A nanobody against 5-carboxymethyl-2-hydroxymuconate isomerase

Our starting design is a nanobody modelled against a mostly helical patch of 5-carboxymethyl-2-hydroxymuconate isomerase from Noviherbaspirillum.

The target sequence is: MPHIWVEHSSNLEGKLDLPLLLTGVHCAAVNTGMFAEGAIRTRLQSVDQYRIGDGHPDNAFVHVVIRIAAGRNLQTKTQIGEAMFAELCRLLERQYASMPLGLSLEVQELDAALNFKQNNLQSHIDRRNADAGRRAGQAA

The starting nanobody is: QVQLVESGGGLVRTGGSLRLSCAASGSISSLNVMKWYRQAPGLQREWIATILSSGATVYASSVEGRFTGSRENEETVYLYLNNLEPEDTAVYYCEVFDIRTLLKYWGQGTQVTVSS

Backbone model:
Amino acid sequence: MPHIWVEHSSNLEGKLDLPLLLTGVHCAAVNTGMFAEGAIRTRLQSVDQYRIGDGHPDNAFVHVVIRIAAGRNLQTKTQIGEAMFAELCRLLERQYASMPLGLSLEVQELDAALNFKQNNLQSHIDRRNADAGRRAGQAA
Amino acid sequence: QVQLVESGGGLVRTGGSLRLSCAASGSISSLNVMKWYRQAPGLQREWIATILSSGATVYASSVEGRFTGSRENEETVYLYLNNLEPEDTAVYYCEVFDIRTLLKYWGQGTQVTVSS
């Protein structure tokens, strides 16, 4: 853990670079330093059926949920949320300046007793990084 | 191509301060992440600070409270080193990660030497 959901109204398709949004949010989580890289799983979901405010078809939203394991104090959770939200705002600042757009982020917690996992992603990441270091050293 | 240049290193006494800068040149995306690392003689390279594209900053526990990172603009960040100790002696490196291209670039480093 964490798990990260980036949900957006489908009227944003074609108005921004969705792969960049996904990568930017994921990189923000990595770069908080609070999580092992292999524990972070980020997904982007387009929502086709929505109503925003007064229902004007140009109204859009992006909402991020980051679910983390319980145990951190409020100050730490707030720091994670603030850093990630600042990045979300930076990623979408052109759209926010030019269209009606609601941006939001929330931090959720999962009780340790309800957290079930088996994850080898980090060991594979570490192996790939070690292999890349050997190839770069050999090429030099 | 992107080149990074670190500057601001030097010799300083214990308790002193320095400001390091990292400037990117070339085709760097406006959306990038800049990190500071250091490497003391005989030790592994140590991550010390991350400056996100928004300017939000994260620190390693070893330097929190003494070092401050800031973003001047899309191409330039600073690292303020305060209350320096001899164990802070290292070559300080900047790394940039371009969120659009997924490429990473390193600078050549700047030497910081803290004397007793």
């Amino acid at each position: 853990m964490p798990h990260i959901w980036v949900e957006h109204s489908s009227n944003l398709e074609g108005k921004l670079d969705l792969p960049l949004l996904l990568t930017g949010v994921h990189c923000a989580a990595v770069n908080t330093g609070m999580f092992a890289e292999g524990a972070i799983r980020t997904r982007l979901q387009s929502v086709d059926q929505y109503r925003i405010g007064d229902g004007h078809p140009d109204n859009a939203f992006v909402h991020v949920v980051i679910r983390i394991a319980a145990g951190r104090n409020l100050q730490t959770k707030t720091q994670i949320g603030e850093a990630m939200f600042a990045e979300l705002c930076r990623l979408l600042e052109r759209q926010y300046a030019s269209m009606p757009l609601g941006l939001s982020l929330e931090v959720q917690e999962l009780d340790a007793a309800l957290n079930f996992k088996q994850n080898n992603l980090q060991s594979h990441i570490d192996r790939r990084n070690a292999d890349a270091g050997r190839r770069a050293g050999q090429a030099a | 191509q992107v080149q990074l240049v670190e500057s601001g290193g030097g010799l300083v006494r214990t308790g002193g301060s320095l400001r390091l800068s990292c400037a990117a040149s070339g085709s760097i995306s406006s959306l990038n992440v800049m990190k500071w690392y250091r490497q003391a003689p005989g030790l592994q390279r140590e991550w010390i600070a991350t400056i996100l594209s928004s300017g939000a900053t994260v620190y390693a526990s070893s330097v929190e409270g003494r070092f401050t990172g800031s973003r001047e603009n899309e191409e330039t960040v600073y690292l303020y080193l305060n209350n320096l100790e001899p164990e802070d002696t290292a070559v300080y490196y900047c790394e940039v990660f371009d969120i659009r291209t997924l490429l990473k670039y390193w600078g050549q480093g700047t030497q910081v030497t803290v004397s007793s």

Residues are numbered sequentially along each chain, without an antibody numbering scheme. Every structure and outcome here is computed, and none is measured.

The binder spans two helical stretches of the target. Its CDR1 rests Leu31 against target Leu20, Arg90 and Leu91, while its Val33, Lys35 and Thr50 gather around target Asn31. CDR2 hydrogen-bonds to target Glu87, CDR3 lies along target Leu20, Thr23 and Cys27, and framework Glu74 forms a salt bridge with target Arg90. Each candidate changes the binder and is compared with the parent, the best design up to that point.

We begin with Leu52Gly, which removes a CDR2 side chain lying against target Ala83 and Glu87. The change is predicted to be deleterious. No reliable binding pose emerges, perhaps because glycine leaves that surface uncovered and loosens the loop.

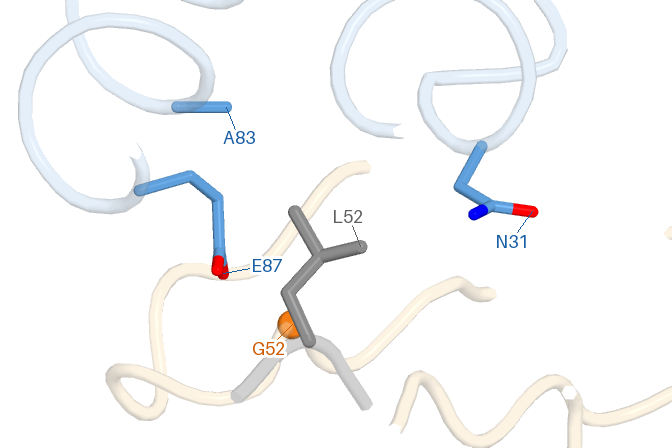
Leu52Gly near target Asn31, Ala83 and Glu87, with the old side chain in gray, the new residue in orange and target residues in blue. Each close-up shows one of several predicted models, with close polar atoms joined by dashes; a bond that most other predictions lack is treated as absent in the text.

Leu31Asp replaces the CDR1 leucine that touches target Leu20, Arg90 and Leu91. This is predicted to be strongly deleterious, and the binder finds no settled position. A nearby arginine might seem to invite an acid, but the cost of placing charge against two leucines probably dominates.

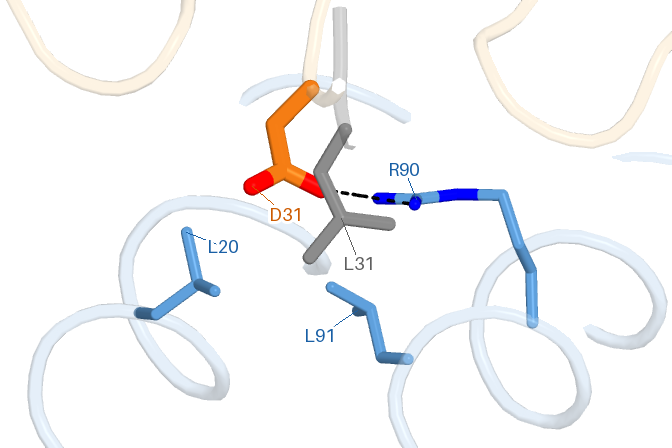
Leu31Asp beside target Leu20, Arg90 and Leu91.

Next comes Lys35His. The binder's lysine both lies against target Asn31 and hydrogen-bonds to it. Histidine is predicted to be highly deleterious. With no dependable pose to inspect, we can only suggest that a short, rigid ring is a poor substitute for lysine's flexible reach and charged tip.

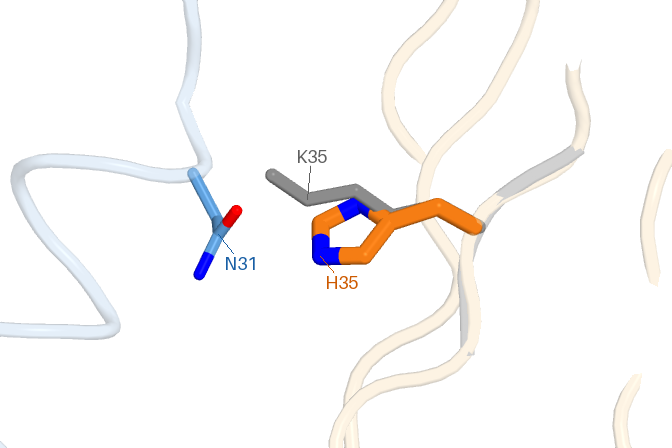
Lys35His laid onto the parent's pose, with target Asn31.

Thr50Leu enlarges another binder residue in contact with target Asn31. Here the prediction is strongly deleterious, and the placement of the binder becomes uncertain. Leucine may be too bulky and nonpolar for the space beside that amide.

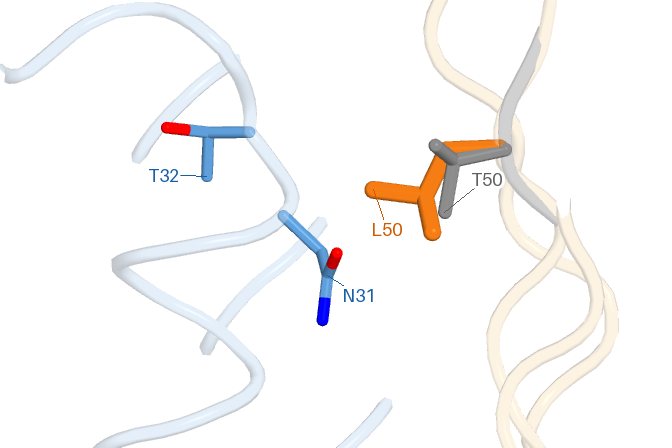
Thr50Leu laid onto the parent's pose, near target Asn31 and Thr32.

One candidate combines Leu52Tyr and Val58Phe in CDR2, where the leucine touches target Ala83 and Glu87 and the valine touches target Thr32. The pair is predicted to be severely deleterious and yields no trustworthy pose. Two new rings could crowd this area, though we cannot assign the loss to either.

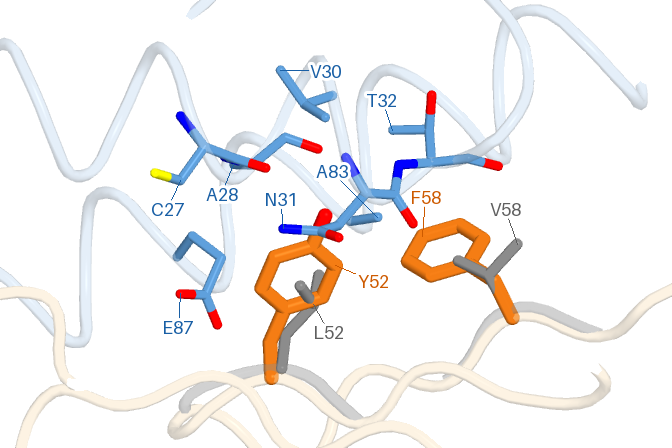
Leu52Tyr and Val58Phe laid onto the parent's pose, with target residues including Asn31, Thr32, Ala83 and Glu87.

Ser53Lys alters a CDR2 serine that hydrogen-bonds to target Glu87 through both backbone and side chain. It is predicted to be strongly deleterious, leaving no well-defined complex. Although lysine complements glutamate in charge, it probably cannot reproduce the close bonding geometry of a small hydroxyl.

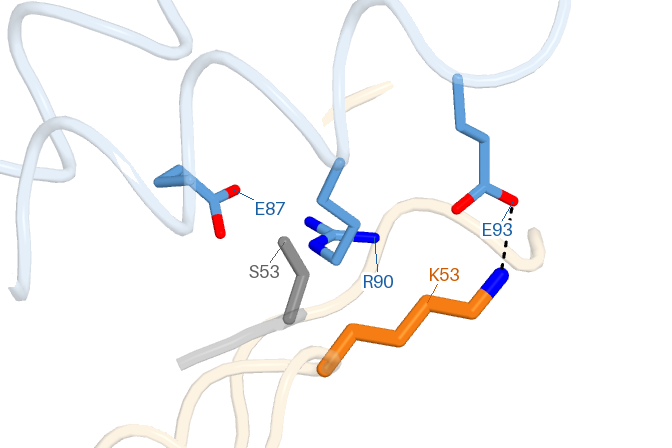
Ser53Lys near target Glu87, Arg90 and Glu93.

Val58Leu adds one carbon to the binder residue resting on target Thr32. This change is predicted to be beneficial. Leucine keeps that contact and also reaches target Ala83, so its extra length plausibly helps bridge the two helices. This candidate becomes the parent.

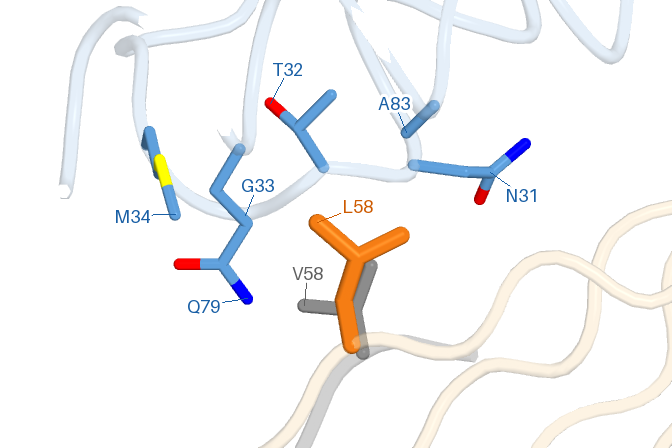
Val58Leu among target residues including Thr32, Gln79 and Ala83.

Leu31Phe puts a ring where the binder's leucine meets target Leu20, Arg90 and Leu91. The prediction is beneficial. Phenylalanine keeps the same three partners and likely covers the leucines and the arginine's hydrocarbon stem more fully. Elsewhere, binder Ile99 picks up target Gly24, while binder Ala56 leaves target Ala83. We carry Phe31 forward with Leu58.

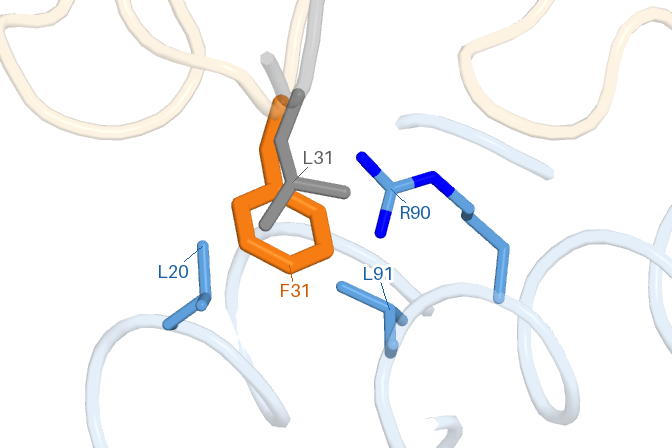
Leu31Phe beside target Leu20, Arg90 and Leu91.

Now Ser30Asp and Leu52Phe arrive together. In this parent, the serine's backbone hydrogen-bonds to target Arg90, and the leucine touches target Asn31 and Glu87. The combination is predicted to be beneficial. Asp30 retains the backbone bond, while Phe52 spreads across target Ala28, Asn31, Thr32, Ala83 and Glu87. Binder Leu58 gains target Gln79 and binder Lys35 settles against target Asn31, though binder Ile99 loses target Gly24.

The ring's wider coverage is an attractive explanation, but an acid near Arg90 could also help, and the two effects are not separated. Both changes enter the parent.

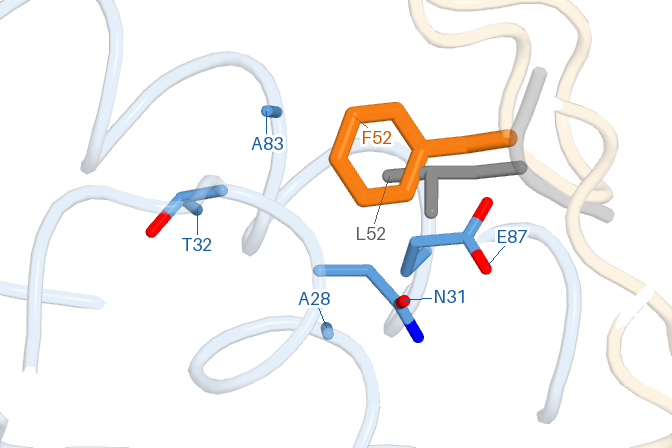
Leu52Phe with target Ala28, Asn31, Thr32, Ala83 and Glu87.

Thr50Ser trims a methyl group from a binder residue that now only grazes target Asn31. It is predicted to be deleterious. Serine hydrogen-bonds to the backbone of that asparagine, but the pose shifts. Binder Asn32 gains a bond to target Glu87, and binder Trp47 meets target Thr32 and Gly33. Meanwhile, binder Asp30 loses its bond to target Arg90, and binder Phe31 leaves target Leu20 and Arg90. The new contacts apparently fail to repay those losses.

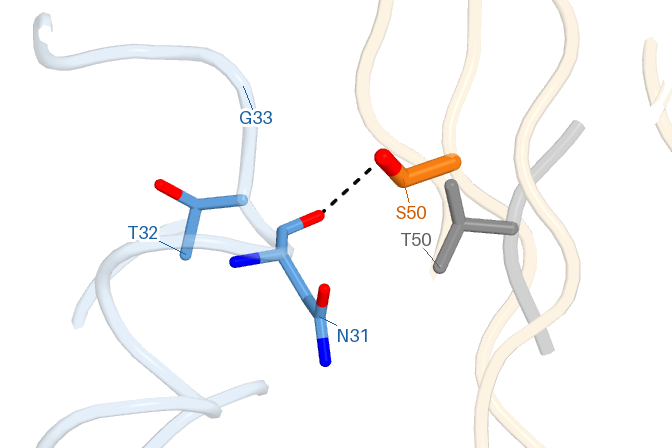
Thr50Ser near target Asn31, Thr32 and Gly33.

With Ser54Asn we change a CDR2 serine that nestles against target Ala86, Glu87 and Arg90, bonding to the glutamate through backbone and side chain. The result is predicted to be strongly deleterious. Asparagine merely brushes Ala86, and the binder moves, losing the backbone bond from its Ser53 to target Glu87, the salt bridge from its Glu74 and the contact of its Ile99 with target Thr23. Even a modestly larger polar group seems not to fit.

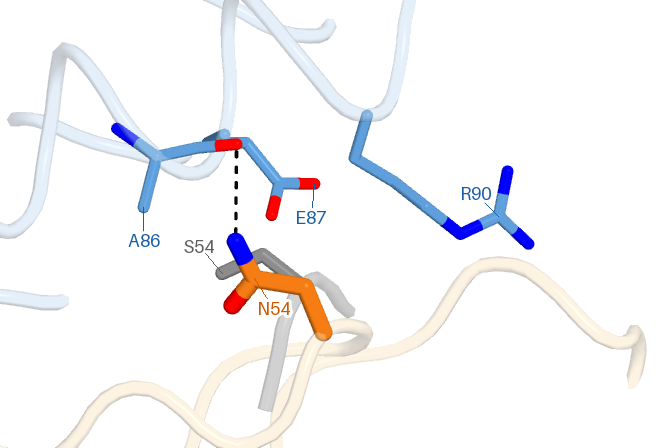
Ser54Asn beside target Ala86, Glu87 and Arg90.

Ser54Phe exchanges that same serine, with its bonds to target Glu87, for an aromatic residue. This too is predicted to be highly deleterious, and no convincing pose remains. The ring is large and has no hydroxyl, consistent with a snug site that needs a small hydrogen-bond donor.

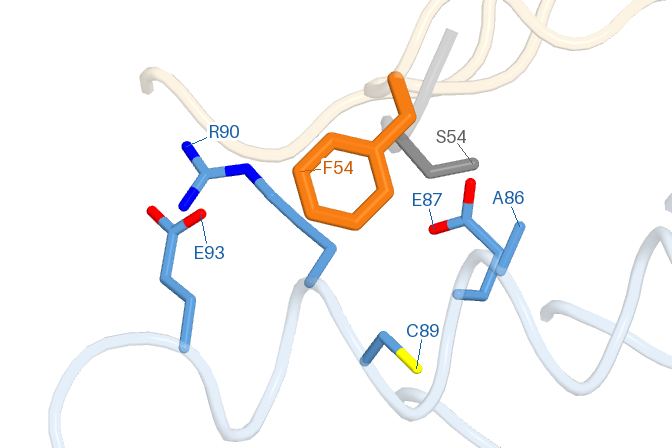
Ser54Phe among target residues including Ala86, Glu87 and Arg90.

Phe52Val shrinks the binder side chain that stretches from target Ala28, Asn31 and Thr32 to Ala83 and Glu87. Valine is predicted to be strongly deleterious, with no reliable docking arrangement. As with glycine earlier, a short residue probably cannot fill the space between the helices.

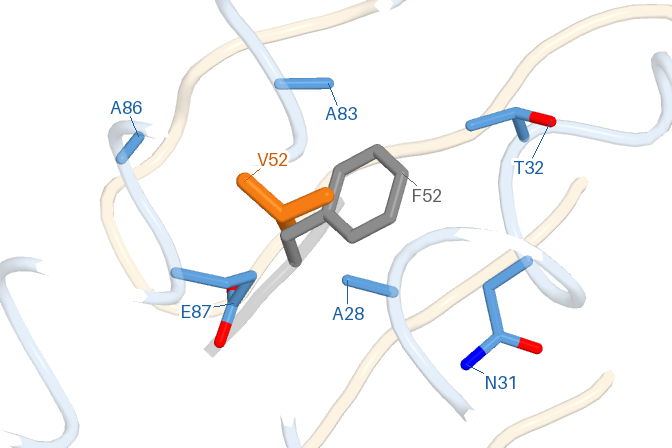
Phe52Val with target residues including Ala28, Asn31, Thr32, Ala83 and Glu87.

Another candidate pairs Phe31Val with Ile99Gln. The phenylalanine sits on target Leu20, Arg90 and Leu91, and the CDR3 isoleucine on target Thr23. Together they are predicted to be severely deleterious. Val31 hardly reaches Leu91, while Gln99 hydrogen-bonds to target Glu87. Binder Thr50 gains contact and a backbone bond with target Asn31, and binder Ala56 meets target Ala83. Lost nonpolar packing likely outweighs these gains, although either change could be responsible.

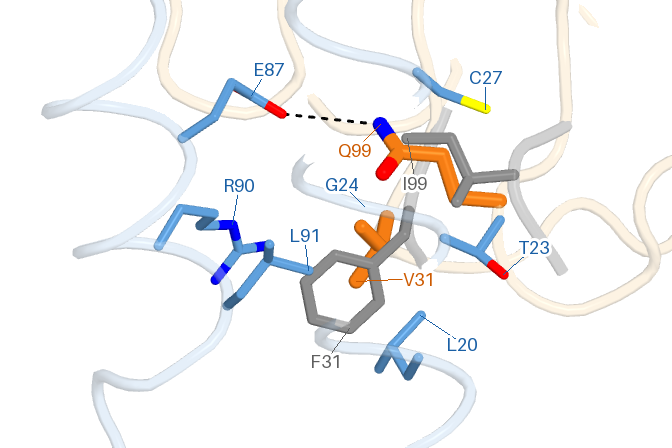
Phe31Val and Ile99Gln with target residues including Leu20, Thr23, Glu87, Arg90 and Leu91.

Lys35Tyr returns us to the binder lysine that touches and hydrogen-bonds to target Asn31. The prediction is strongly deleterious. Yet tyrosine preserves both interactions, so the contacts do not explain the result. Since histidine also fares poorly, lysine's charge or flexibility may matter.

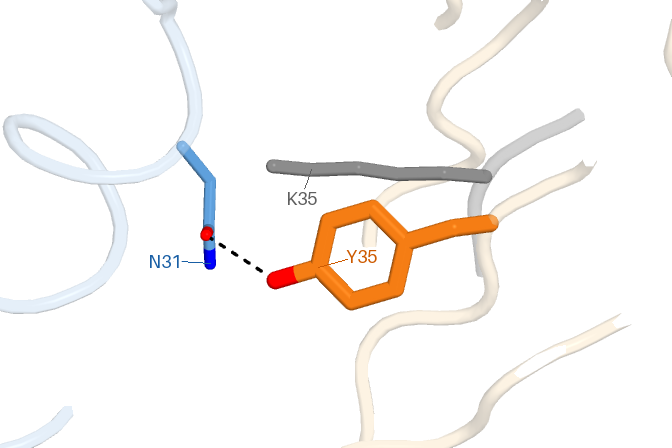
Lys35Tyr beside target Asn31.

Phe31Ala removes the binder's ring from target Leu20, Arg90 and Leu91, with no accompanying change. It is predicted to be highly deleterious. Alanine makes no lasting contact, binder Ser54 loses its packing against target Glu87, and binder Ile99 leaves target Thr23. Binder Thr50 and Ala56 gain the same contacts as in the Phe31Val pair, apparently without compensating. The ring seems to help seat the other loops as well as cover its own patch.

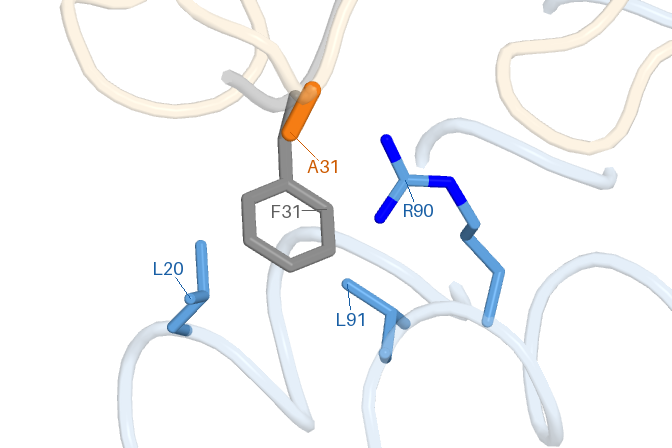
Phe31Ala near target Leu20, Arg90 and Leu91.

Phe31Ala also comes paired with Leu102Asp, replacing both the ring on target Leu20, Arg90 and Leu91 and a CDR3 leucine that skims target Thr23 and Cys27. This candidate is predicted to be strongly deleterious. Neither new residue holds a steady contact. Binder Thr50 again engages target Asn31 and binder Leu58 reaches target Ala83, while binder Ser54 loses packing on target Glu87. Because Phe31Ala alone is so costly, we learn little about Asp102.

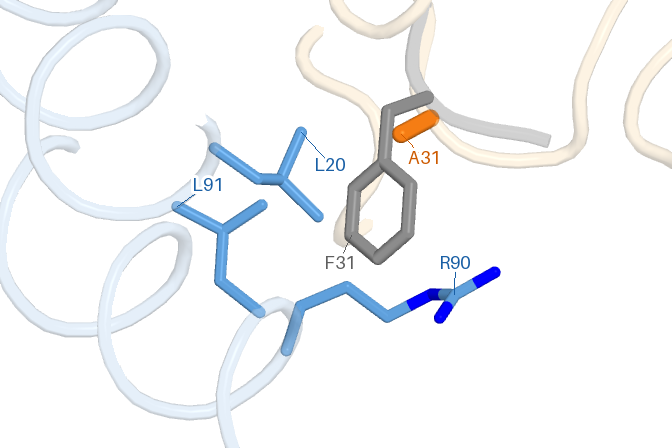
Phe31Ala in the candidate also carrying Leu102Asp, with target Leu20, Arg90 and Leu91.

The best design overall therefore carries Ser30Asp, Leu31Phe, Leu52Phe and Val58Leu. Together these changes are predicted to be strongly beneficial relative to the start, and the interface is modelled with confidence.

Its sequence is: QVQLVESGGGLVRTGGSLRLSCAASGSISDFNVMKWYRQAPGLQREWIATIFSSGATLYASSVEGRFTGSRENEETVYLYLNNLEPEDTAVYYCEVFDIRTLLKYWGQGTQVTVSS

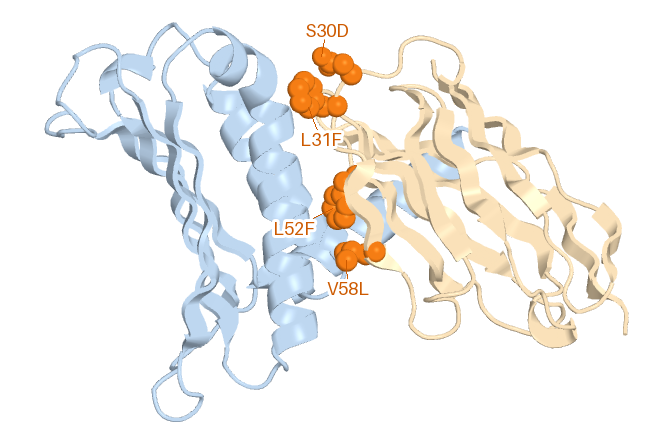
The final complex, with the target in pale blue, the binder in pale orange and side chains that differ from the start as orange spheres.

So what does this target want? The predictions favor substantial hydrophobic side chains at three binder positions: phenylalanine at 31 against target Leu20, Arg90 and Leu91, phenylalanine at 52 between the helices, and leucine at 58 beside target Thr32 and Gln79. They also favor keeping the binder's Ser53 and Ser54 to hold target Glu87, and its Lys35 and Thr50 near target Asn31.

Around this core, binder Asp30 and Glu74 engage target Arg90, binder Val33 touches target Asn31, and binder Phe97 and Ile99 cover target Cys27 and Thr23. Binder Arg100 lies on target Leu20 and forms a salt bridge with target Asp17. The separate contributions of these residues remain untested.

The predictions argue against small residues at binder positions 31 and 52, an acid at 31, larger replacements for the two serines, rings at 35, and tyrosine at 52 combined with phenylalanine at 58. On this surface, they favor filling the hydrophobic patches while preserving the close polar contacts already there.